Review of a minibinder against an Acidobacteriota DUF86 domain-containing protein

The target is a DUF86 domain-containing protein from an Acidobacteriota bacterium: MKEHDDRFYLQHMRTCIANIEDDTSRGRAEFEQNRTERDAVMRNLQLLAESSMRLSDETRARFPDVEWRQMRKFRNVVVHDYTDIDYDVIWLIVSQHVPALKPQIERMLKEL

The starting design is a 78-residue minibinder: QIEYRLTKTPASPPPFIYPEPLPDGTAQLVFGDPYLQPIRRFSPEEVARSETDPEFDDQITRELIREYYEVKRRLRRQ

Predicted structure:
């Protein structure tokens, strides 16, 4: 897998993160009340997860301190077909995992 | 099959938010509702395999996720 393709996916992940931040900026209570925000966040989480699974083994080997196992678990959570959103699950991802992932993406973009 | 029980004390989450087997035979409870903890015990062999076999790890993860949502759906109906 070429570094060029990995850079594209990392840039896409960064964009998804920015969109998620914008769509959740007014807090959990607003998120729970606003269907348009919820739909946008869920779409961006799915795109973020799928882009992360496209990163090459070579890139993963270059950044072993990134928790790639947890990234795979993230993908399993956000692409699971549920009829209802569990706000506890989604808000933990938005408030903890996504903010923790952001500096890792920025670092990978800088060091590739 | 993985079952969850409501607890009176919330889990003390590590920085990671996804379910996984732990060496003491419990699953990690950062995932979702902190008062809902899995009660399945995992053998040391299962824990070791989840760390080295991605397909098995995915299987366990999806089972924990499925059971979590099943329990949450039942609680919402009540």
């Amino acid at each position: 897998m070429k570094e060029h393709d990995d850079r594209f996916y990392l840039q896409h992940m960064r964009t998804c993160i920015a969109n998620i931040e914008d769509d959740t900026s007014r807090g959990r209570a607003e998120f729970e009340q606003n269907r348009t925000e919820r739909d946008a966040v869920m779409r961006n989480l799915q795109l973020l997860a799928e882009s992360s699974m496209r990163l090459s083994d070579e890139t993963r080997a270059r950044f072993p301190d990134v928790e790639w196992r947890q990234m795979r678990k993230f993908r399993n959570v956000v692409v699971h077909d549920y009829t209802d959103i569990d706000y506890d699950v989604i808000w933990l991802i938005v408030s903890q995992h996504v903010p923790a992932l952001k500096p890792q993406i920025e670092r990978m973009l800088k060091e590739l | 099959q993985i079952e969850y029980r409501l607890t009176k004390t919330p889990a003390s989450p590590p920085p990671f938010i996804y379910p996984e087997p732990l060496p003491d035979g419990t699953a990690q409870l950062v995932f979702g509702d902190p008062y809902l903890q899995p009660i399945r015990r995992f053998s040391p062999e299962e824990v070791a395999r989840s760390e080295t076999d991605p397909e098995f790890d995915d299987q366990i993860t999806r089972e924990l996720i499925r059971e979590y949502y099943e329990v949450k759906r039942r609680l919402r109906r009540q």

All structures and binding outcomes here come from prediction, not measurement.

Together, F31A, D57E and D58S are predicted to weaken binding greatly. In the starting design, F31 rests on target V77 and V89, D57 pairs with target R69 and K73, and D58 engages target R72 and N76. The variant has no reliable placement, plausibly because nonpolar contact and charge pairing suffer at once.

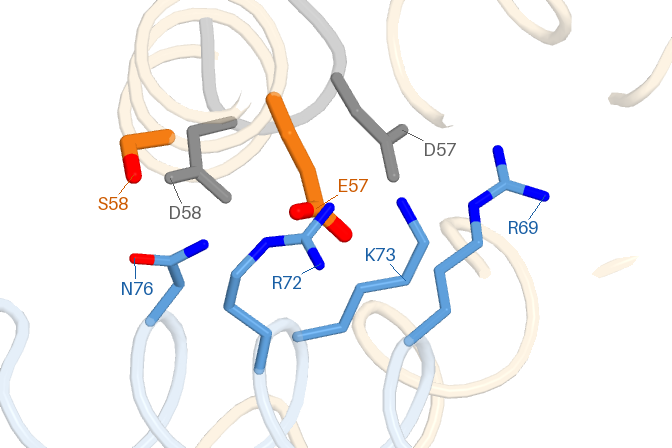
D57E and D58S on the earlier pose, with old side chains gray, new ones orange, and target R69, R72, K73 and N76 blue. Here and below, any dashes link polar atoms that lie close in one sampled model; some don't hold up in repeat predictions, and the text doesn't count them.

The modelled grip of the Y18F, D33Q and Y68I variant loosens sharply. The changes remove the hydroxyls through which Y18 and Y68 can hydrogen bond to target H97 and D86, respectively. Any relief from neutralizing D33 beside target D88 appears insufficient, and no dependable complex emerges.

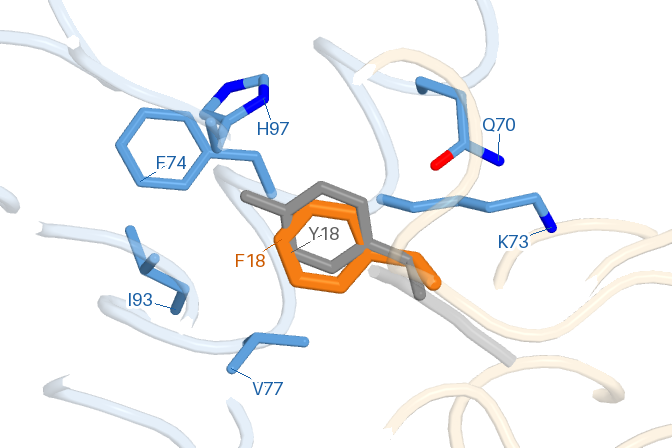
Y18F with target Q70, K73, F74, V77, I93 and H97.

Making Y18V, P19R and E20I in the binder's second strand disfavors predicted binding. V18 gives up the tyrosine's broad contact around target F74, V77 and I93, and I20 loses the salt bridge to target R69. R19 also brings a probably unwelcome positive charge near target R69 and K73.

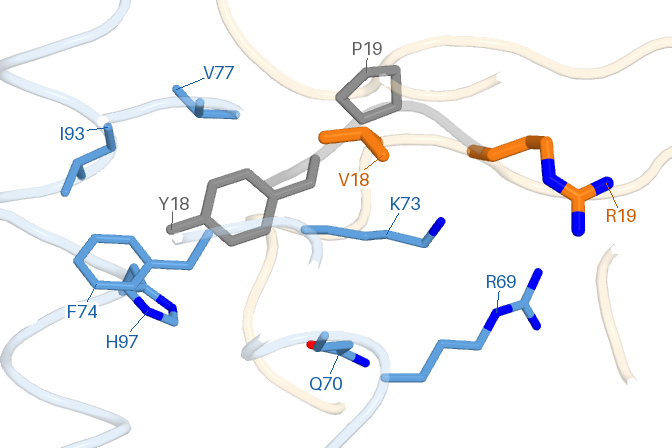
Y18V and P19R with target R69, K73, F74, V77 and I93.

For F16P, T61D and R66E, the prediction is an increase in binding, and this becomes the working design. Loop residue 16 moves from target Q70 onto V77, I93 and H97. In the binder's second helix, D61 turns a hydrogen bond with target K73 into a salt bridge and also bonds to N76, while E66 reaches target H80. Both nonpolar burial and charge pairing may contribute.

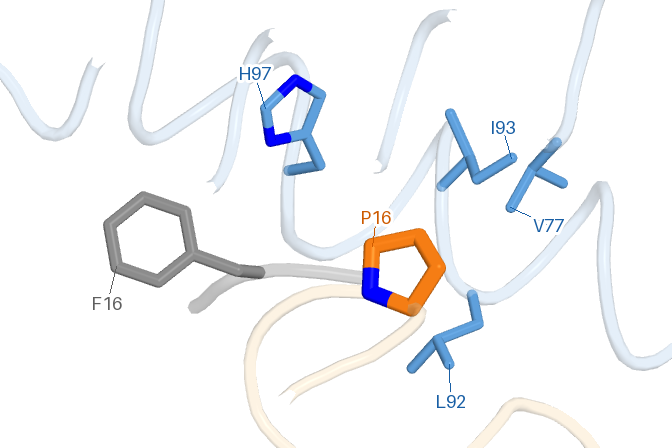
F16P, with the old binder laid onto the new pose, beside target V77, L92, I93 and H97.

Checked in silico, P14M, G32A and Y69F look like a large downgrade. M14 settles against target Q70, A32 has no lasting contact, and F69 keeps the tyrosine's neighbors while adding target V89. The binder shifts, and S50 and Y68 lose their hydrogen bonds to target R69 and D86, which may explain the cost.

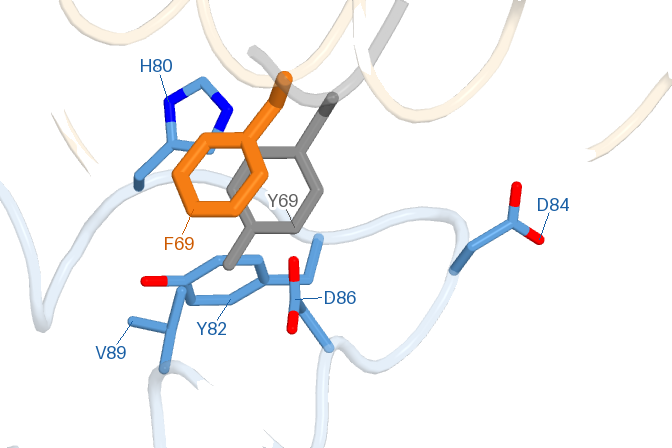
Y69F with target H80, Y82, D84, D86 and V89.

P13A alone weakens predicted binding. The loop proline lies against target L92, whereas alanine makes no stable contact, and binder Y68 also stops packing against target D86. Proline probably supplies both nonpolar surface and useful stiffness.

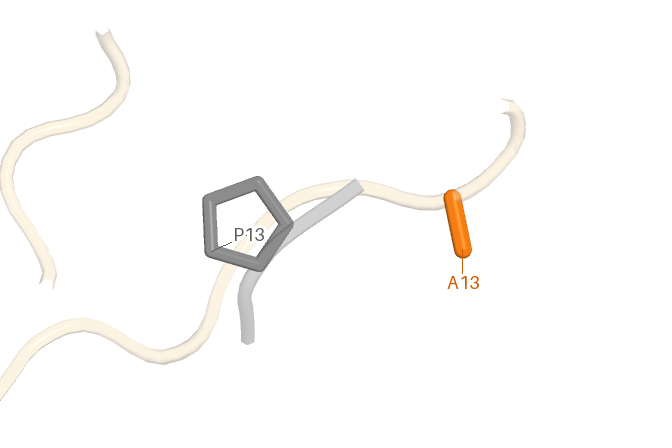
P13A, with the old binder laid onto the new pose.

With E51Y, E66H and R76Y, the computed grip loosens considerably. Y51 leans on target R69 and residue 66 switches from target H80 to Y82, but Y76 forfeits the salt bridge to target D84. The binder also moves, shedding contacts along its residues 15 to 17, so the new rings seem poor compensation.

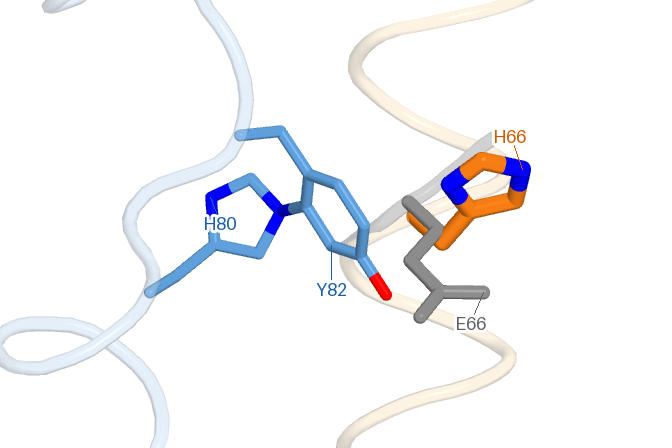
E66H with target H80 and Y82.

The combination of P19F, R62I and K72R favors binding in the model and is carried forward. F19 covers target R69, which proline only grazes, and an aromatic face suits arginine's flat end. Binder R72 keeps the salt bridge to target D86 but drops D88, while I62 makes no lasting contact. New packing by binder P16, I17 and L29 may share the credit.

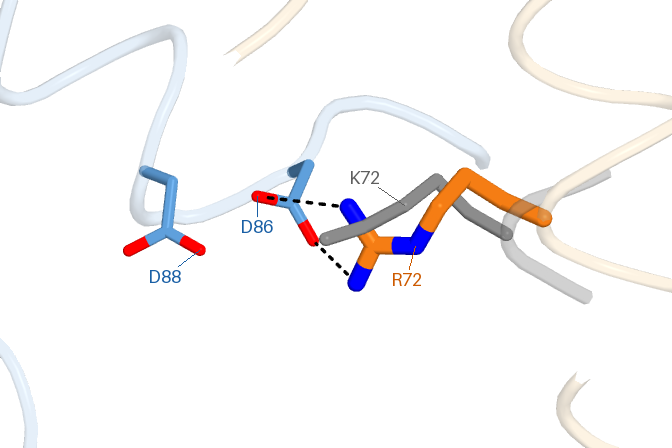
K72R with target D86 and D88.

The expected effect of F19Q, P34R and I65N is a large decrease in binding. Polar side chains replace nonpolar ones at three sites: F19 on target R69, P34 on target L92, and I65 on target N76, V77 and H80. The variant cannot be placed reliably, so the cost cannot be divided among them.

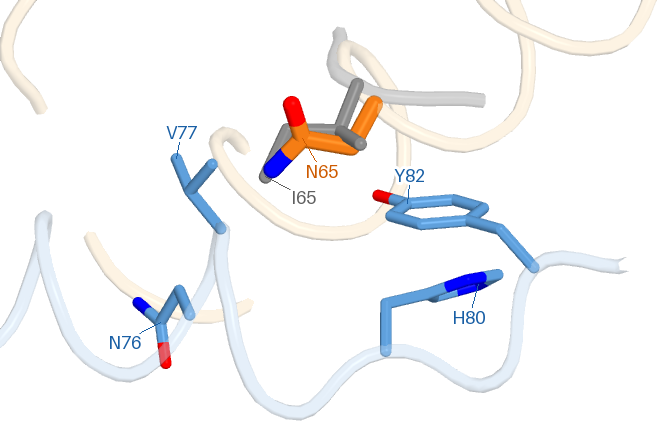
I65N with target N76, V77, H80 and Y82.

In silico, S12G, D33R and I65R amount to a severe downgrade. R65 gains a salt bridge to target D81 but leaves H80, R33 loses touch with target D88, and residue 12 remains unengaged. The binder shifts and P16 comes off target F74 and I93, suggesting that the added charge pair cannot replace nonpolar packing.

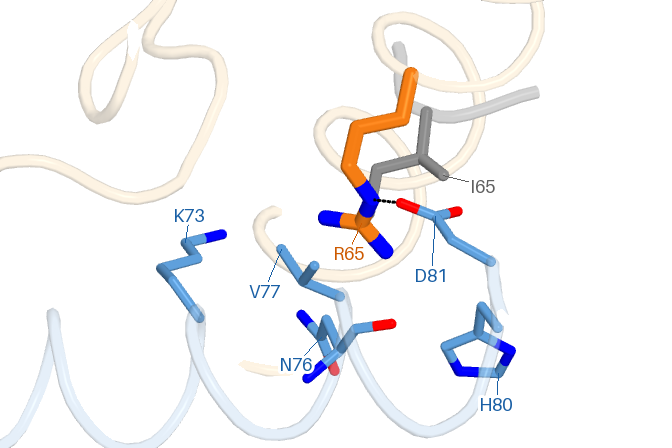
I65R with target K73, N76, V77, H80 and D81.

P38V improves predicted binding and joins the working design. Neither residue at this fourth-strand position holds a contact with the target, so the interface does not explain the gain. Valine generally suits a strand better than proline and may steady the fold.

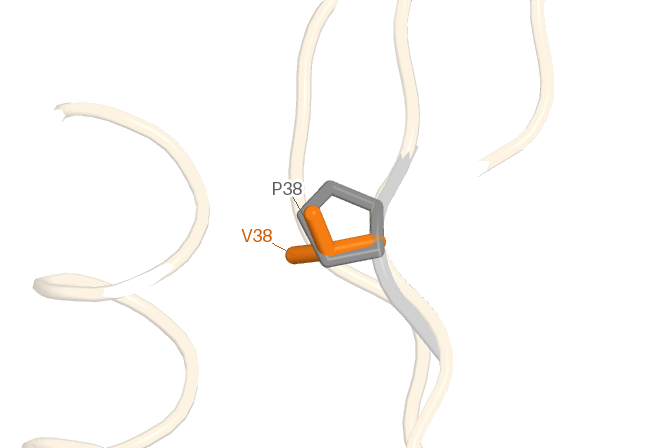
P38V in the binder.

The predicted grip of the I17E, G32M and D57A variant is far looser, with no trustworthy placement. I17E puts a charge where isoleucine lies against target K73, F74 and V77, and G32M adds bulk near target V89 and L92. D57A removes the acid pairing with target R69 and K73. Any of these could be responsible.

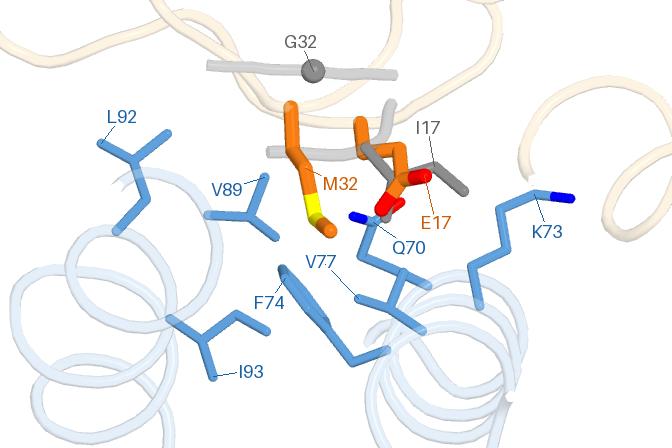
I17E and G32M on the earlier pose, with target K73, F74, V77, V89 and L92.

Introducing P13E, P16F and D33T favors modelled binding, and all three are kept. E13 retains contact with target L92. Unlike the starting phenylalanine, which meets target Q70, this F16 spans target F74, V77, L92, I93 and H97, and its backbone bonds to Q96. Its value therefore seems to depend on how the loop sits. T33 removes an acid near target D86 and D88 and fits against D88, V89 and L92.

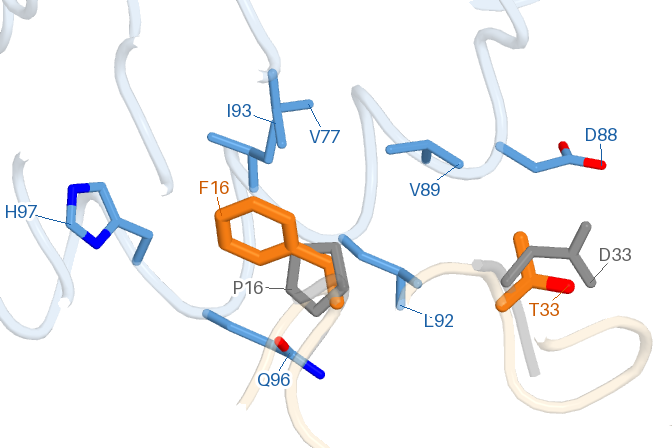
P16F and D33T with target V77, D88, V89, L92, I93 and H97.

For P34I, S50G and R76Q, computed binding decreases. G50 lacks the hydroxyl that bonds to target R69, Q76 loses the salt bridge to target D84, and I34 gives up a glancing contact with target L92. The lost polar links, including binder backbone bonds to target Q96, are the likely cause.

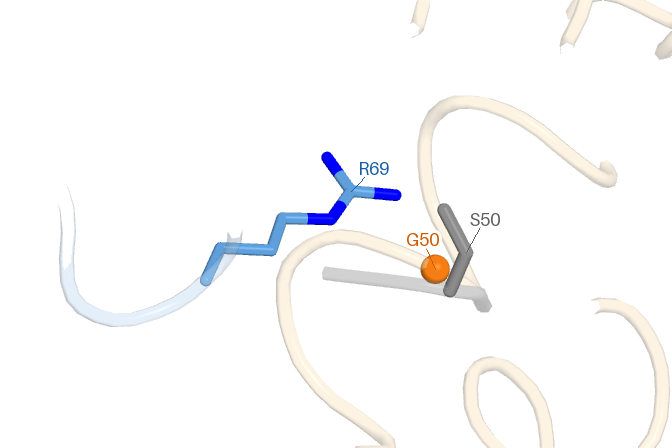
S50G with target R69.

Checked computationally, I65V looks like a wash, and the working design keeps isoleucine. Valine holds on to target V77 while exchanging N76 and H80 for Y82, which suggests that either branched nonpolar side chain serves here.

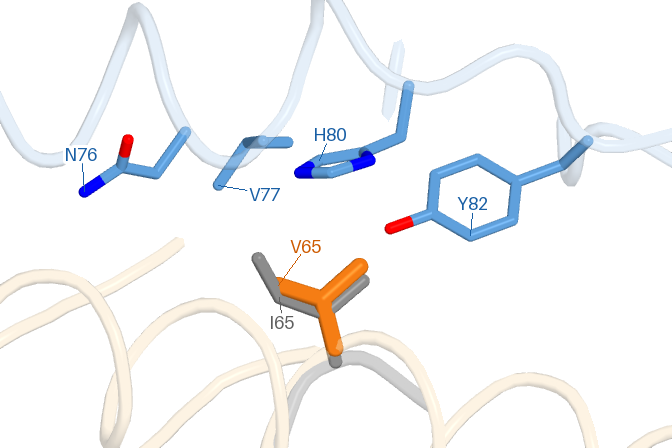
I65V with target N76, V77, H80 and Y82.

L29K, D57E and I65W are predicted to weaken binding severely, leaving no credible complex. L29K puts a positive charge where leucine touches target K73, and D57E lengthens the acid that pairs with target R69 and K73. Tryptophan may also be too large for isoleucine's place beside target N76, V77 and H80.

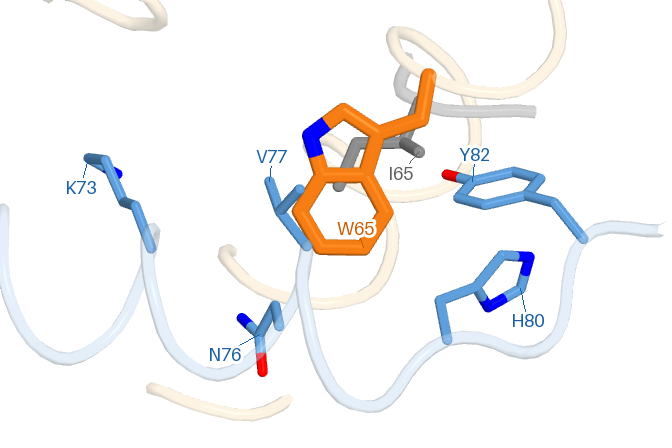
I65W with target K73, N76, V77, H80 and Y82.

The modelled grip loosens greatly with F16K, L29E and F31V. K16 abandons the phenylalanine's broad patch and only brushes target L92, while V31 no longer reaches target V77 and V89. E29 does form a salt bridge with target K73, but that apparently cannot offset losing both rings.

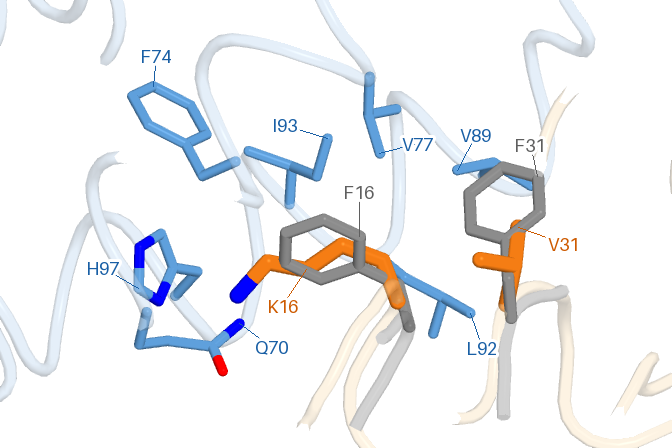
F16K and F31V with target F74, V77, V89, L92 and I93.

Combining Y18P, E66R and R72K disfavors predicted binding. Residue 18 only skims target Q70 before and after, and R66 gains contact with target Y82. Binder K72 pairs with target D86 alone, where arginine also reaches D84. That loss may contribute, as may the reduced contacts of binder E13, P14 and F16.

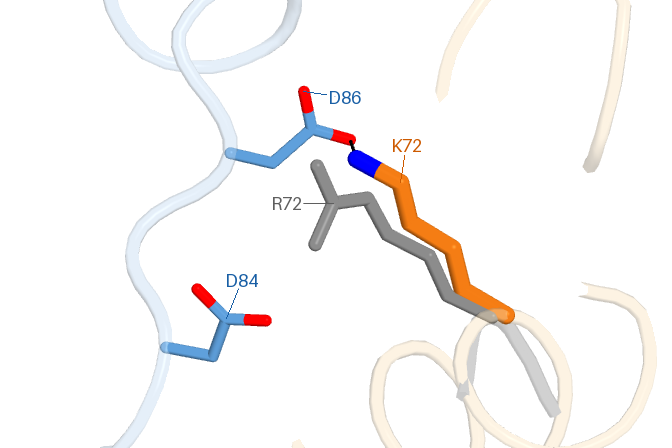
R72K with target D84 and D86.

The prediction for P15H, F16M and D57W is a steep decrease in binding, with no reliable placement. P15 has little contact to lose, but F16M removes the ring covering target F74, V77, L92 and I93. D57W substitutes uncharged bulk for the partner of target R69 and K73. These two are the likelier causes.

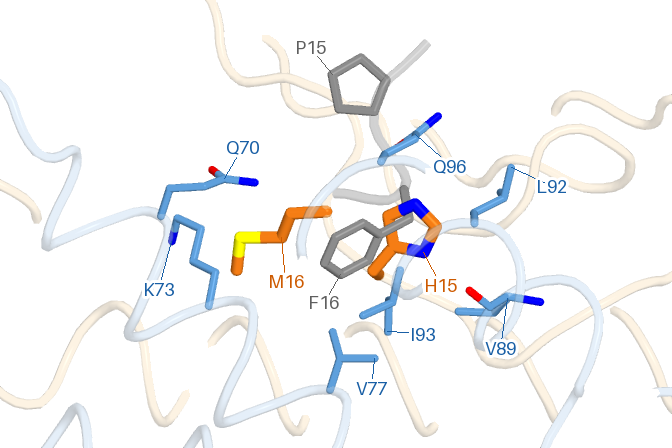
F16M and P15H on the earlier pose, with target V77, L92, I93 and Q96.

The best design overall is the working design reached with P13E, P16F and D33T: QIEYRLTKTPASEPPFIYFEPLPDGTAQLVFGTPYLQVIRRFSPEEVARSETDPEFDDQIDIELIEEYYEVRRRLRRQ

It differs from the start by P13E, P19F, D33T, P38V, T61D, R62I, R66E and K72R, with residue 16 back at phenylalanine. It is predicted to bind far better than the start, and its interface is modelled with confidence.

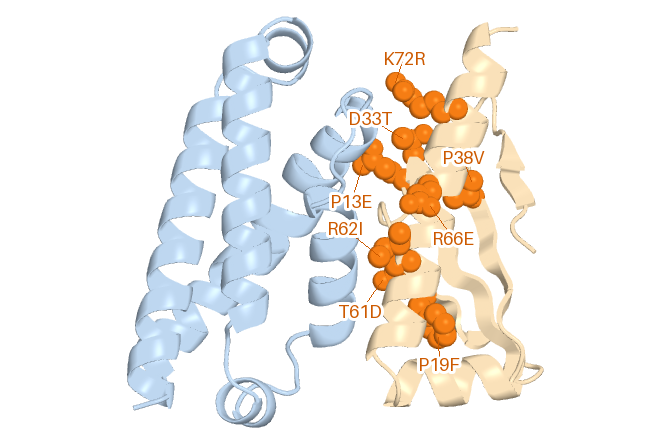
The final complex, with the target pale blue, the binder pale orange and side chains that differ from the start as orange spheres.

The predictions favor a binder that covers the target's nonpolar patch and matches the charged groups around it. On the patch, they favor aromatic rings at binder 16, over target F74, V77, L92 and I93, and at binder 31, over target V77 and V89, with isoleucine or valine at 65. Acids at binder 57, 58 and 61 complement target R69, R72 and K73, supported by binder F19 and S50. Target D84, D86 and D88 appear best served by arginines at binder 72 and 76, tyrosines at 68 and 69, and a small neutral residue at 33. Away from the interface, valine is preferred to proline at binder 38.

The predictions disfavor variants that charge binder 16 or 17, shrink 31, replace D57 or R76, put polar or bulky side chains at 65, or exchange proline for alanine at 13. A new salt bridge does not appear to repay lost packing on the patch. Only P13A, P38V and I65V are tested alone, so the other preferences are inferences from grouped changes and modelled contacts.